The target was a thioredoxin family protein from Actinomycetota.

Target sequence: MKAAQESVRAQVAKRSGKPALIFVGRKRSGPSRRMESLVAWVKVTQKKSLRVVDVDADTNPALVQKLGISMVPALVLVKNRRVLGRLEGRATGRQIDDLIRPHL

Starting antibody Fv, with heavy (HC) and light (LC) chains each numbered sequentially: VH: QVQLQQSGPELVKPGASVKISCKASGYRFIHYEINWVKQRPGQGLEWIGRILPFNGKTNYSEKFKGKATLTADKSSSTAYMHLSSLTSVDSAVYFCARGGDFYDDEDIFDYWGQGTSVTVSS VL: DILLTQSPAILSVSPGERVSLSCRASQSVDNYLHWYQQRTNGSPRPLIKYATQSMSGIPSRFSGSGSGTDFTLNINSVESEDIADYFCQQTYDYDVTFGAGTKLELK

This is the structural model for those sequences.
Amino acid sequence: MKAAQESVRAQVAKRSGKPALIFVGRKRSGPSRRMESLVAWVKVTQKKSLRVVDVDADTNPALVQKLGISMVPALVLVKNRRVLGRLEGRATGRQIDDLIRPHL
Amino acid sequence: QVQLQQSGPELVKPGASVKISCKASGYRFIHYEINWVKQRPGQGLEWIGRILPFNGKTNYSEKFKGKATLTADKSSSTAYMHLSSLTSVDSAVYFCARGGDFYDDEDIFDYWGQGTSVTVSS
Amino acid sequence: DILLTQSPAILSVSPGERVSLSCRASQSVDNYLHWYQQRTNGSPRPLIKYATQSMSGIPSRFSGSGSGTDFTLNINSVESEDIADYFCQQTYDYDVTFGAGTKLELK
């Protein structure tokens, strides 16, 4: 069924010392494609301080609704199941850095 | 002094393959996507696809799936395009172009290679 | 794919004239529309990014306008060095597309 899907839900809910950046995107979407590259870079450069969780909006509609996402692509920063901030729509690298930097 | 230097002209037979190189210099190669564009005489520009050298991820135009394969070598700062099963419609000039900067989120192709002419003849 | 329709296909002008080149998208591309110049036997050169923003080093006679589906490249006073093909490009969609171009000629 859903080993990857359970992993995604478990990762979002996981309590840890690190915040999680949840990226919600859609396959073959121009705006999502651009964000994938930015998020991939963040994942590598911040791996000691930040968890990154990739969510496909089309295969995880319930999680998208639970996170309160109205526009894809989106980023939601969480820690201990609390939302610390979000960006909805296409974002720049500077906007992503501004989102995550205060919580690293 | 950003530069994209492409490999030289290719004259090939129908059914053959060709591999075009695009060597980048003057910037940090893994920070920018490399796009590939086809231009036939008397026709406009056709986007073939892109590769992110950081992780090798590719995206292709539907028209070029199965025709083009994009790779990148981080250690030599070189991107490659392999074109397979060549026919006369593949005769064109092929450009590589640098895509957007991750941090600035720019989409324009700001620097282009000089182009590589591929001629498919019997 | 998002179709970009450029008009006119060929434009013949005298030096010093003001020209406007049209690019129309088959659906909204917001401001993800860019303009390029390509001289004979040359590579494309970026002119305008995001519909209206001049690239560094581009002469001030070049300007862009529009959003959504209708876009214009203006050349305020054409110079002989402006003889080239001009292409619009959208980067809104997953698949990048280009217009067929406008060829600018001097009389």
């Amino acid at each position: 069924m859903k080993a990857a899907q359970e992993s995604v839900r478990a990762q979002v809910a996981k309590r840890s010392g690190k915040p999680a950046l949840i990226f919600v995107g859609r396959k073959r979407s121009g705006p999502s494609r651009r964000m994938e590259s930015l998020v991939a870079w963040v994942k590598v450069t911040q791996k000691k301080s930040l968890r990154v969780v990739d969510v496909d909006a089309d295969t995880n509609p319930a999680l998208v609704q639970k996170l309160g996402i109205s526009m894809v692509p989106a980023l939601v920063l969480v820690k201990n199941r609390r939302v610390l901030g979000r960006l909805e729509g296409r974002a720049t690298g500077r906007q992503i850095d501004d989102l995550i930097r205060p919580h690293l | 002094q950003v530069q994209l230097q492409q490999s030289g002209p290719e004259l090939v037979k129908p059914g053959a393959s060709v591999k075009i190189s695009c060597k980048a210099s003057g910037y940090r190669f893994i920070h920018y996507e490399i796009n590939w564009v086809k231009q036939r005489p008397g026709q406009g520009l056709e986007w073939i696809g892109r590769i992110l050298p950081f992780n090798g991820k590719t995206n292709y135009s539907e028209k070029f799936k199965g025709k083009a394969t994009l790779t990148a070598d981080k250690s030599s700062s070189t991107a490659y395009m392999h074109l397979s099963s060549l026919t006369s419609v593949d005769s064109a000039v092929y450009f590589c172009a640098r895509g957007g900067d991750f941090y600035d989120d720019e989409d324009i192709f700001d620097y282009w290679g000089q182009g590589t002419s591929v001629t498919v003849s019997s | 794919d998002i179709l970009l329709t450029q008009s006119p296909a060929i434009l013949s002008v005298s030096p010093g004239e003001r020209v406007s080149l049209s690019c129309r998208a088959s659906q909204s591309v917001d401001n993800y529309l860019h303009w390029y110049q390509q001289r004979t036997n040359g590579s494309p050169r970026p002119l305008i990014k995001y519909a209206t923003q001049s690239m560094s080093g581009i002469p001030s006679r070049f300007s862009g306008s529009g959003s959504g589906t209708d876009f214009t490249l203006n050349i305020n006073s054409v110079e002989s060095e402006d003889i080239a093909d001009y292409f619009c490009q959208q980067t809104y969609d997953y698949d990048v597309t280009f217009g067929a171009g406008t060829k600018l000629e001097l009389k």

All structures and effects on binding described here were computed, not measured.

## Design 1: HC F54L, K57R and D105E

Combining HC F54L, K57R and D105E gave a much poorer predicted binder than the starting antibody, which served as the first reference. In CDR-H2, HC F54 had rested against target A40, W41 and V44, and HC K57 had formed a salt bridge with target E36. In CDR-H3, HC D105 had paired with target R34 and R90. The mutant could not be placed reliably on the target, so its contacts were unknown. All charges were conserved, suggesting a problem of shape or reach, but no single mutation could be blamed.

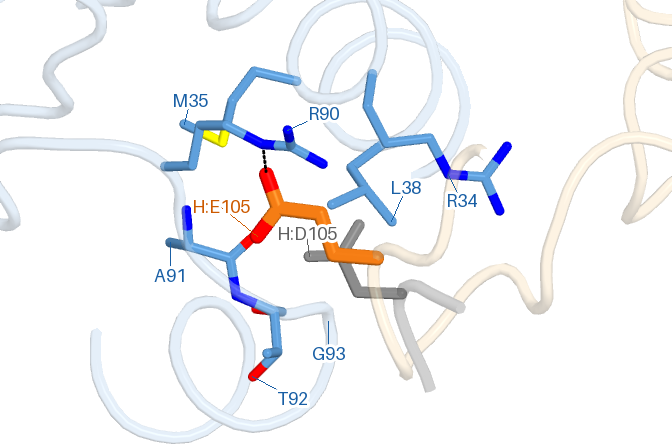
HC D105E near target R34, R90 and A91, with the old side chain in gray, the new one in orange and target residues in blue. In every panel, a dashed line is a polar contact in that particular model; the description keeps to bonds found in a majority of the models.

## Design 2: HC E106D

HC E106D left predicted binding about the same and was not kept. The backbone of HC E106, in CDR-H3, had hydrogen-bonded to target R34, whereas the shorter aspartate only grazed that residue. Weakening this contact carried no evident cost.

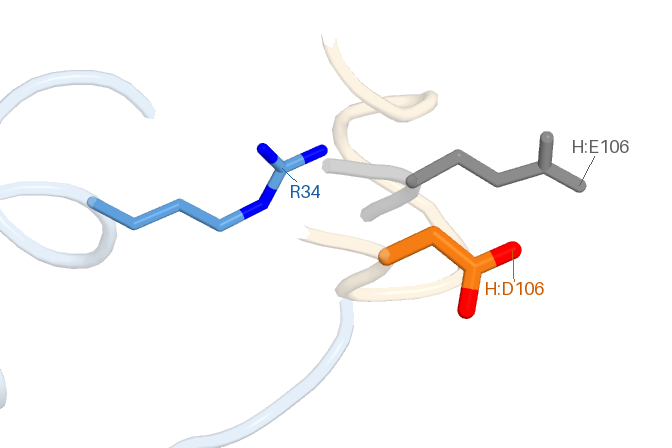
HC E106D beside target R34.

## Design 3: HC L52I

The HC L52I mutant was a poorer predicted binder and was discarded. Both leucine and isoleucine at this CDR-H2 position lay against target S37, so the differences arose elsewhere. HC E62 and LC D95 lost their salt bridges to target R28, while HC Y103 reached target D97 and HC D104 paired with target R94. Isoleucine branches closer to the backbone and may have shifted the antibody unfavorably.

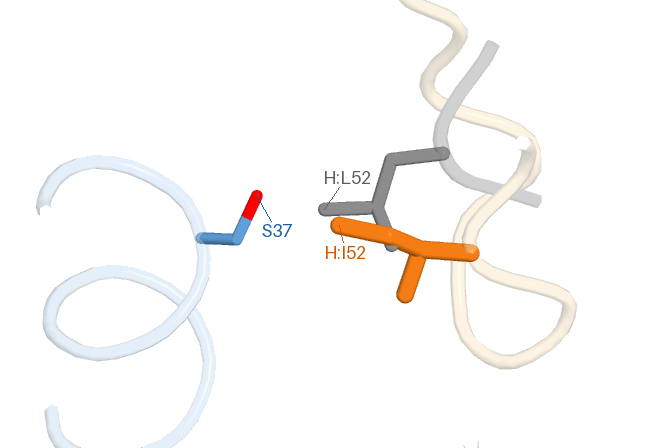
HC L52I beside target S37.

## Design 4: LC Y32Q

With LC Y32Q, the antibody was an equivalent predicted binder, and the reference stood. The CDR-L1 tyrosine had leaned on target R90, and glutamine hydrogen-bonded to it instead. However, HC D107 lost its salt bridge to that arginine, and the hydrogen bonds from HC E33 to target S37 and from the HC E106 backbone to target R34 disappeared. The gain and losses may have offset one another.

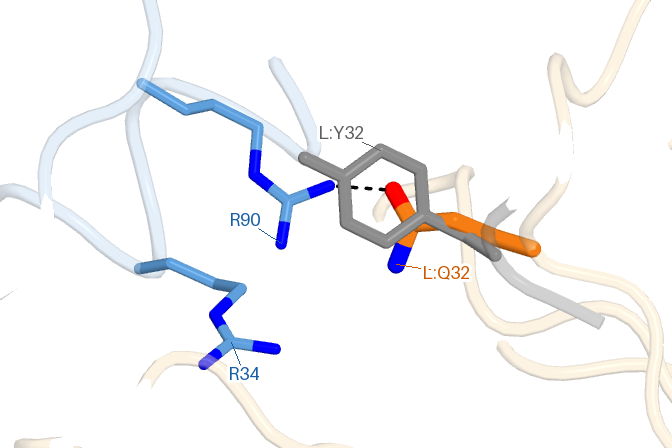
LC Y32Q with target R34 and R90.

## Design 5: HC F102I

HC F102I produced a better predicted binder and became the reference. The CDR-H3 phenylalanine had pressed against target S37, L38 and W41, which isoleucine touched only lightly. Reduced contact did not itself explain the gain. One possibility was that a smaller hydrophobic side chain fitted against this helix with less crowding.

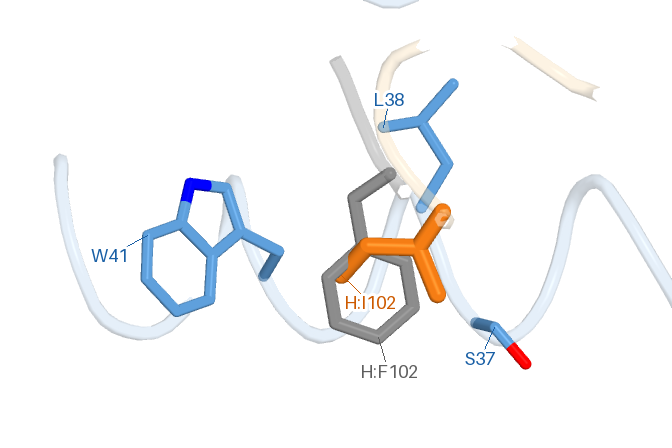
HC F102I with target S37, L38 and W41.

## Design 6: HC F54Y and D101G

Together, HC F54Y and D101G made a far poorer predicted binder, and both were dropped. HC F54 had covered target A40, W41 and V44, and the backbone of HC D101 in CDR-H3 had hydrogen-bonded to target R34. No dependable model of the mutant complex emerged. Tyrosine could have pushed a hydroxyl into a nonpolar patch, or glycine could have loosened the loop. As in design 1, replacing HC F54 accompanied a large loss, but its share was not isolated.

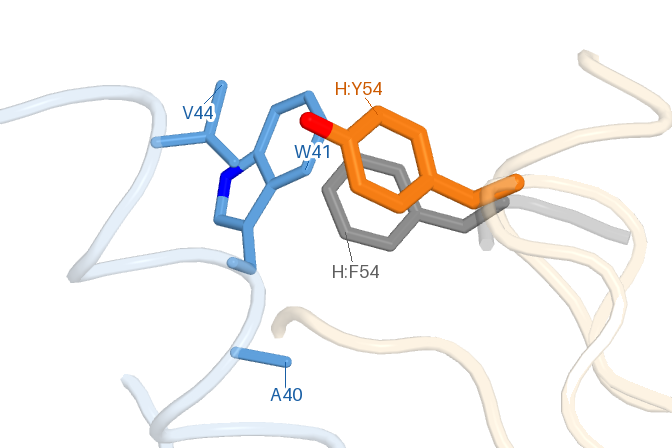
HC F54Y with target A40, W41 and V44.

## Design 7: HC E106D and LC Y94E

Pairing HC E106D with LC Y94E yielded a poorer predicted binder, which was not carried forward. HC D106 preserved the backbone hydrogen bond to target R34. In CDR-L3, LC Y94 had contacted target R28, S29 and R33, and glutamate retained only the arginines, without forming a salt bridge to either.

The light chain gained contacts with target R28, G30 and P31, while HC L52 left target S37 and HC N59 left target R33. This suggested a shift at the expense of CDR-H2, although the responsible mutation was unclear.

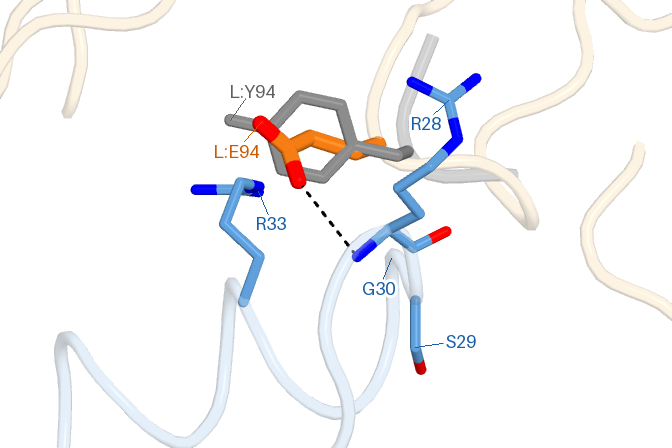
LC Y94E with target R28, S29 and R33.

## Design 8: HC N55G, Y103H and D105S

A much poorer predicted binder resulted from HC N55G, Y103H and D105S, and the reference was unchanged. Glycine removed the slight contact of HC N55, in CDR-H2, with target A40. HC Y103 had lain along target G93 and R94, hydrogen-bonding to the R94 backbone and to target D97. Histidine kept the backbone bond to target G93 but otherwise sat against target L38 and W41. HC S105 exchanged the salt bridges to target R34 and R90 for contact with R90 and a hydrogen bond to the target A91 backbone.

HC H31, L52 and F54 also lost contacts with target W41, S37 and A40, respectively. Weaker anchoring of several loops plausibly accounted for the decline.

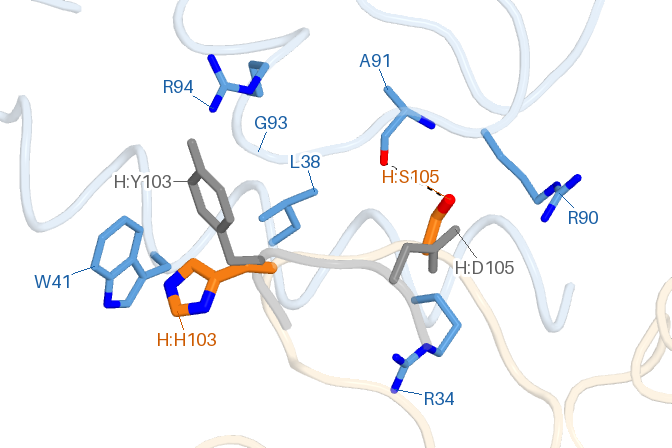
HC Y103H and D105S with target R34, L38, W41, R90, G93 and R94.

## Design 9: HC D104S, D105N and F109M

The CDR-H3 mutations HC D104S, D105N and F109M gave a better predicted binder, and all were carried into the new reference. HC position 104 only brushed target T92 before and after, and HC position 109 made no lasting contact in either form. HC N105 gave up the salt bridges to target R34 and R90, instead touching target L38 and hydrogen-bonding to the backbone of target A91.

Nearby, HC I102, Y103 and D107 settled against target L38, D97 and R34, respectively, while LC Y94 left target S29. Removing negative charge was thus compatible with a gain, even beside arginines. A neutral amide may have suited the partly nonpolar site, but the mutations were not tested separately.

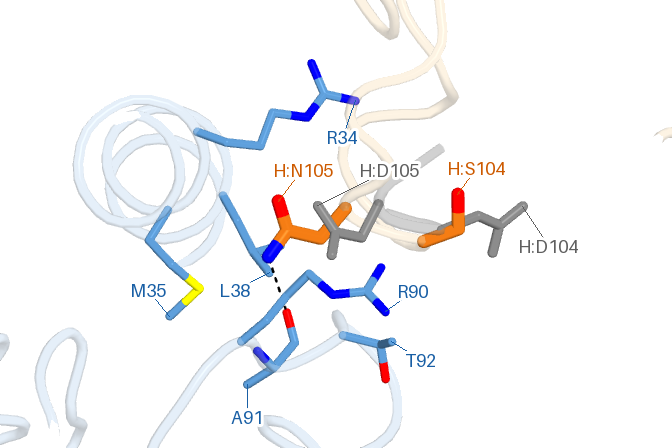
HC D105N and D104S with target R34, L38, R90, A91 and T92.

## Design 10: HC D107Y and LC Y50D

HC D107Y with LC Y50D was neither a better nor a poorer predicted binder, and neither mutation was retained. HC Y107 maintained contact with target R34 and added a hydrogen bond to its backbone. In CDR-L2, LC Y50 had lain against and hydrogen-bonded to target R90, but aspartate failed to engage it despite the opposite charge. The LC D93 backbone gained a hydrogen bond to target R34, while HC E33 lost its bonds to target R33 and S37. These changes may have balanced out.

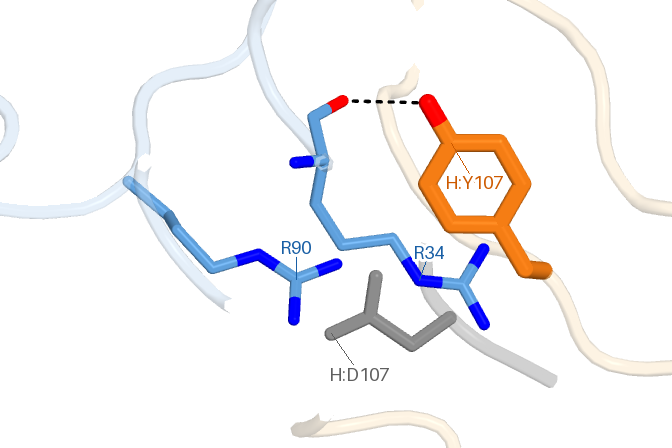
HC D107Y with target R34 and R90.

## Design 11: HC H31R and G99L

Introducing HC H31R and G99L made a better predicted binder, which replaced the reference. Neither original residue had held a persistent contact in the preceding reference. HC R31, in CDR-H1, now lay against target W41, and HC L99, in CDR-H3, against target R34. HC I102 moved from target L38 to W41, and HC Y103 released target R94.

Arginine can stack on a tryptophan ring, and leucine can cover the aliphatic part of an arginine. Either added contact, or both, could have produced the gain.

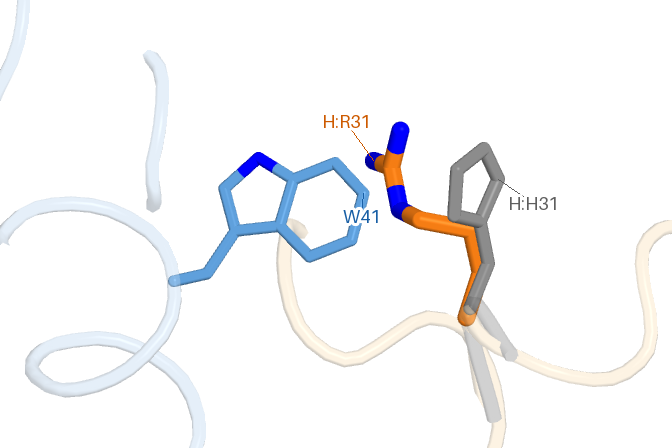
HC H31R beside target W41.

## Design 12: HC E106D

In this reference, HC E106D gave a comparable predicted binder and was set aside. Aspartate kept the backbone hydrogen bond to target R34 and added a salt bridge to target R90. The extra ion pair brought no evident benefit, consistent with design 2 in showing little preference between the two acids.

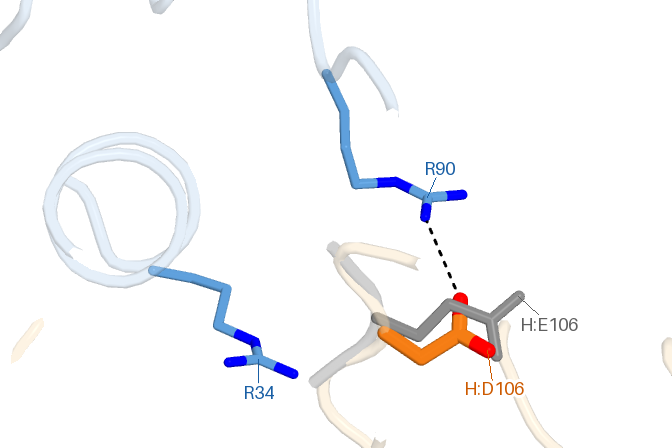
HC E106D with target R34 and R90.

## Design 13: LC Y94E

On its own, LC Y94E made essentially no difference to predicted binding and was not adopted. Like tyrosine, glutamate contacted target R28 and R33 and formed a backbone-to-backbone hydrogen bond with R28. HC D107 gained a salt bridge to target R34. The ring therefore appeared dispensable here. Since both mutations of design 7 were neutral alone, that earlier loss may have reflected their combination or its different reference.

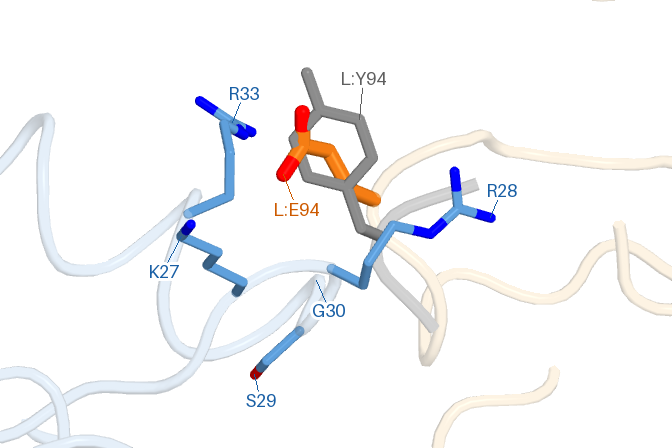
LC Y94E with target R28 and R33.

## Design 14: HC L99G, G100A and N105G

The mutant carrying HC L99G, G100A and N105G was a far poorer predicted binder and was rejected. HC G99 lost the contact that leucine had made with target R34, and HC A100 lacked the glycine's backbone hydrogen bond to the same residue. HC N105 had nestled against target L38, R90 and A91 and bonded to the A91 backbone, whereas glycine merely grazed target R34.

HC E33 also lost its salt bridge to target R34, and LC Y32 and Y50 left target P31 and R90. New bonds from HC E62 to target R28 and from HC Y103 to target R94 did not compensate. Disruption around target R34 and A91 was the likely cause.

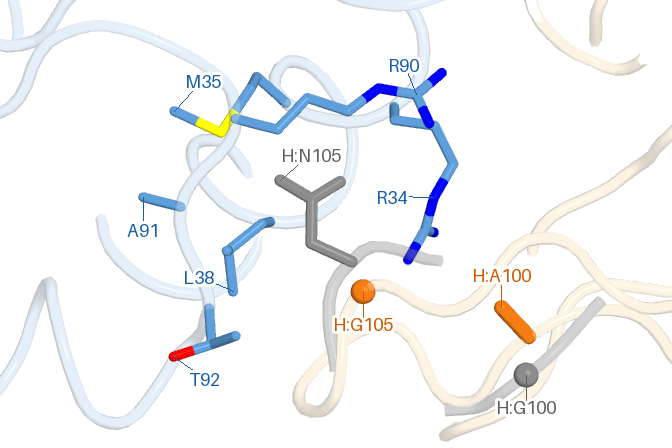
HC N105G and G100A with target R34, L38, R90 and A91.

## Design 15: HC L52S, S104G and N105R

HC L52S, S104G and N105R together gave a much poorer predicted binder, leaving the reference in place. HC S52 no longer reached target S37. HC G104 formed a backbone hydrogen bond to target R90, which serine had only skimmed. HC R105 lay against target R90 and T92, losing the asparagine's contact with target L38 and its bond to target A91.

Salt bridges appeared from HC K57 to target E36 and from HC D107 to target R34, but HC N59, HC I102 and LC Y50 lost target R33, W41 and R90, respectively. Lost packing and a bulky positive residue beside target R90 may both have contributed.

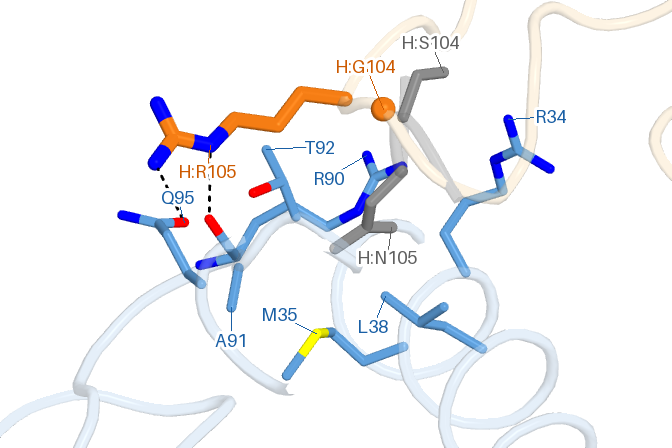
HC N105R and S104G with target R34, L38, R90, A91 and T92.

## Design 16: HC E106D and LC Y92H

Combining HC E106D with LC Y92H gave a similar predicted binder, and the reference was retained. HC position 106 still hydrogen-bonded to target R34, and LC position 92, in CDR-L3, to the backbone of target G30. Both bonds used the antibody's backbone, which probably explained the tolerance of these side-chain changes.

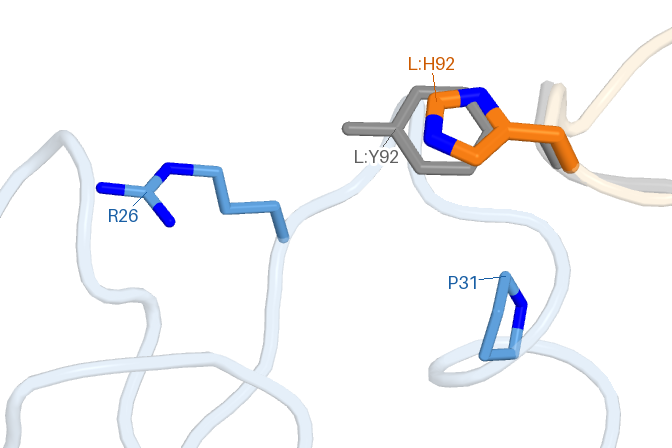
LC Y92H near target R26 and P31.

## Final design and preferences of the target

Design 11 was the best overall and a much better predicted binder than the starting antibody, with a confidently modelled interface. It carried HC H31R, G99L, F102I, D104S, D105N and F109M, and an unchanged light chain.

Final sequence: VH: QVQLQQSGPELVKPGASVKISCKASGYRFIRYEINWVKQRPGQGLEWIGRILPFNGKTNYSEKFKGKATLTADKSSSTAYMHLSSLTSVDSAVYFCARLGDIYSNEDIMDYWGQGTSVTVSS VL: DILLTQSPAILSVSPGERVSLSCRASQSVDNYLHWYQQRTNGSPRPLIKYATQSMSGIPSRFSGSGSGTDFTLNINSVESEDIADYFCQQTYDYDVTFGAGTKLELK

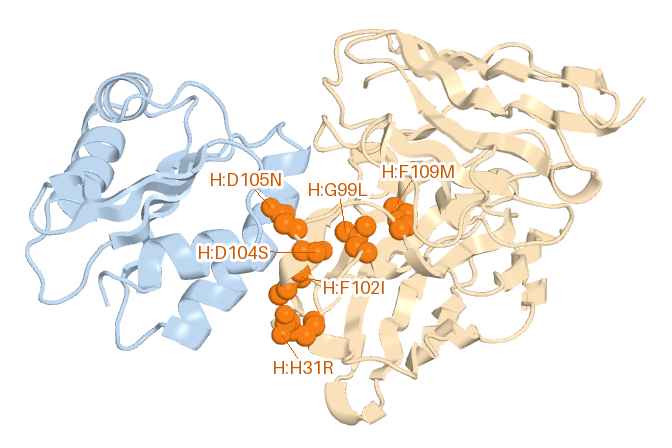
The whole final complex, with the target in pale blue, the antibody in pale orange and side chains that differ from the start as orange spheres.

The predictions favored close packing along the target helix running from R33 to V44. Target W41 was surrounded by HC I30, R31, F54 and I102, with isoleucine preferred to phenylalanine at HC 102 and leucine to isoleucine at HC 52, beside target S37. Target R34 was held by the acidic HC E33, the nonpolar HC L99 and backbone hydrogen bonds from HC G100 and E106.

Around target L38 and R90 to D97, the favored design used a neutral amide at HC 105, bonded to the target A91 backbone, and a tyrosine at HC 103 that reached target D97. LC Y50 covered target R90, and LC D93 and D95 paired with target R28. HC 106, LC 92 and LC 94 could tolerate the substitutions tested, apart from the pairing in design 7.

The predictions disfavored designs that replaced HC F54, Y103 or G100, or put glycine or arginine in place of HC N105, although each of these changes was tested only alongside others. They also gave no support to adding acids simply because the target surface was rich in arginine, favoring well-fitted side chains and backbone hydrogen bonds over extra salt bridges.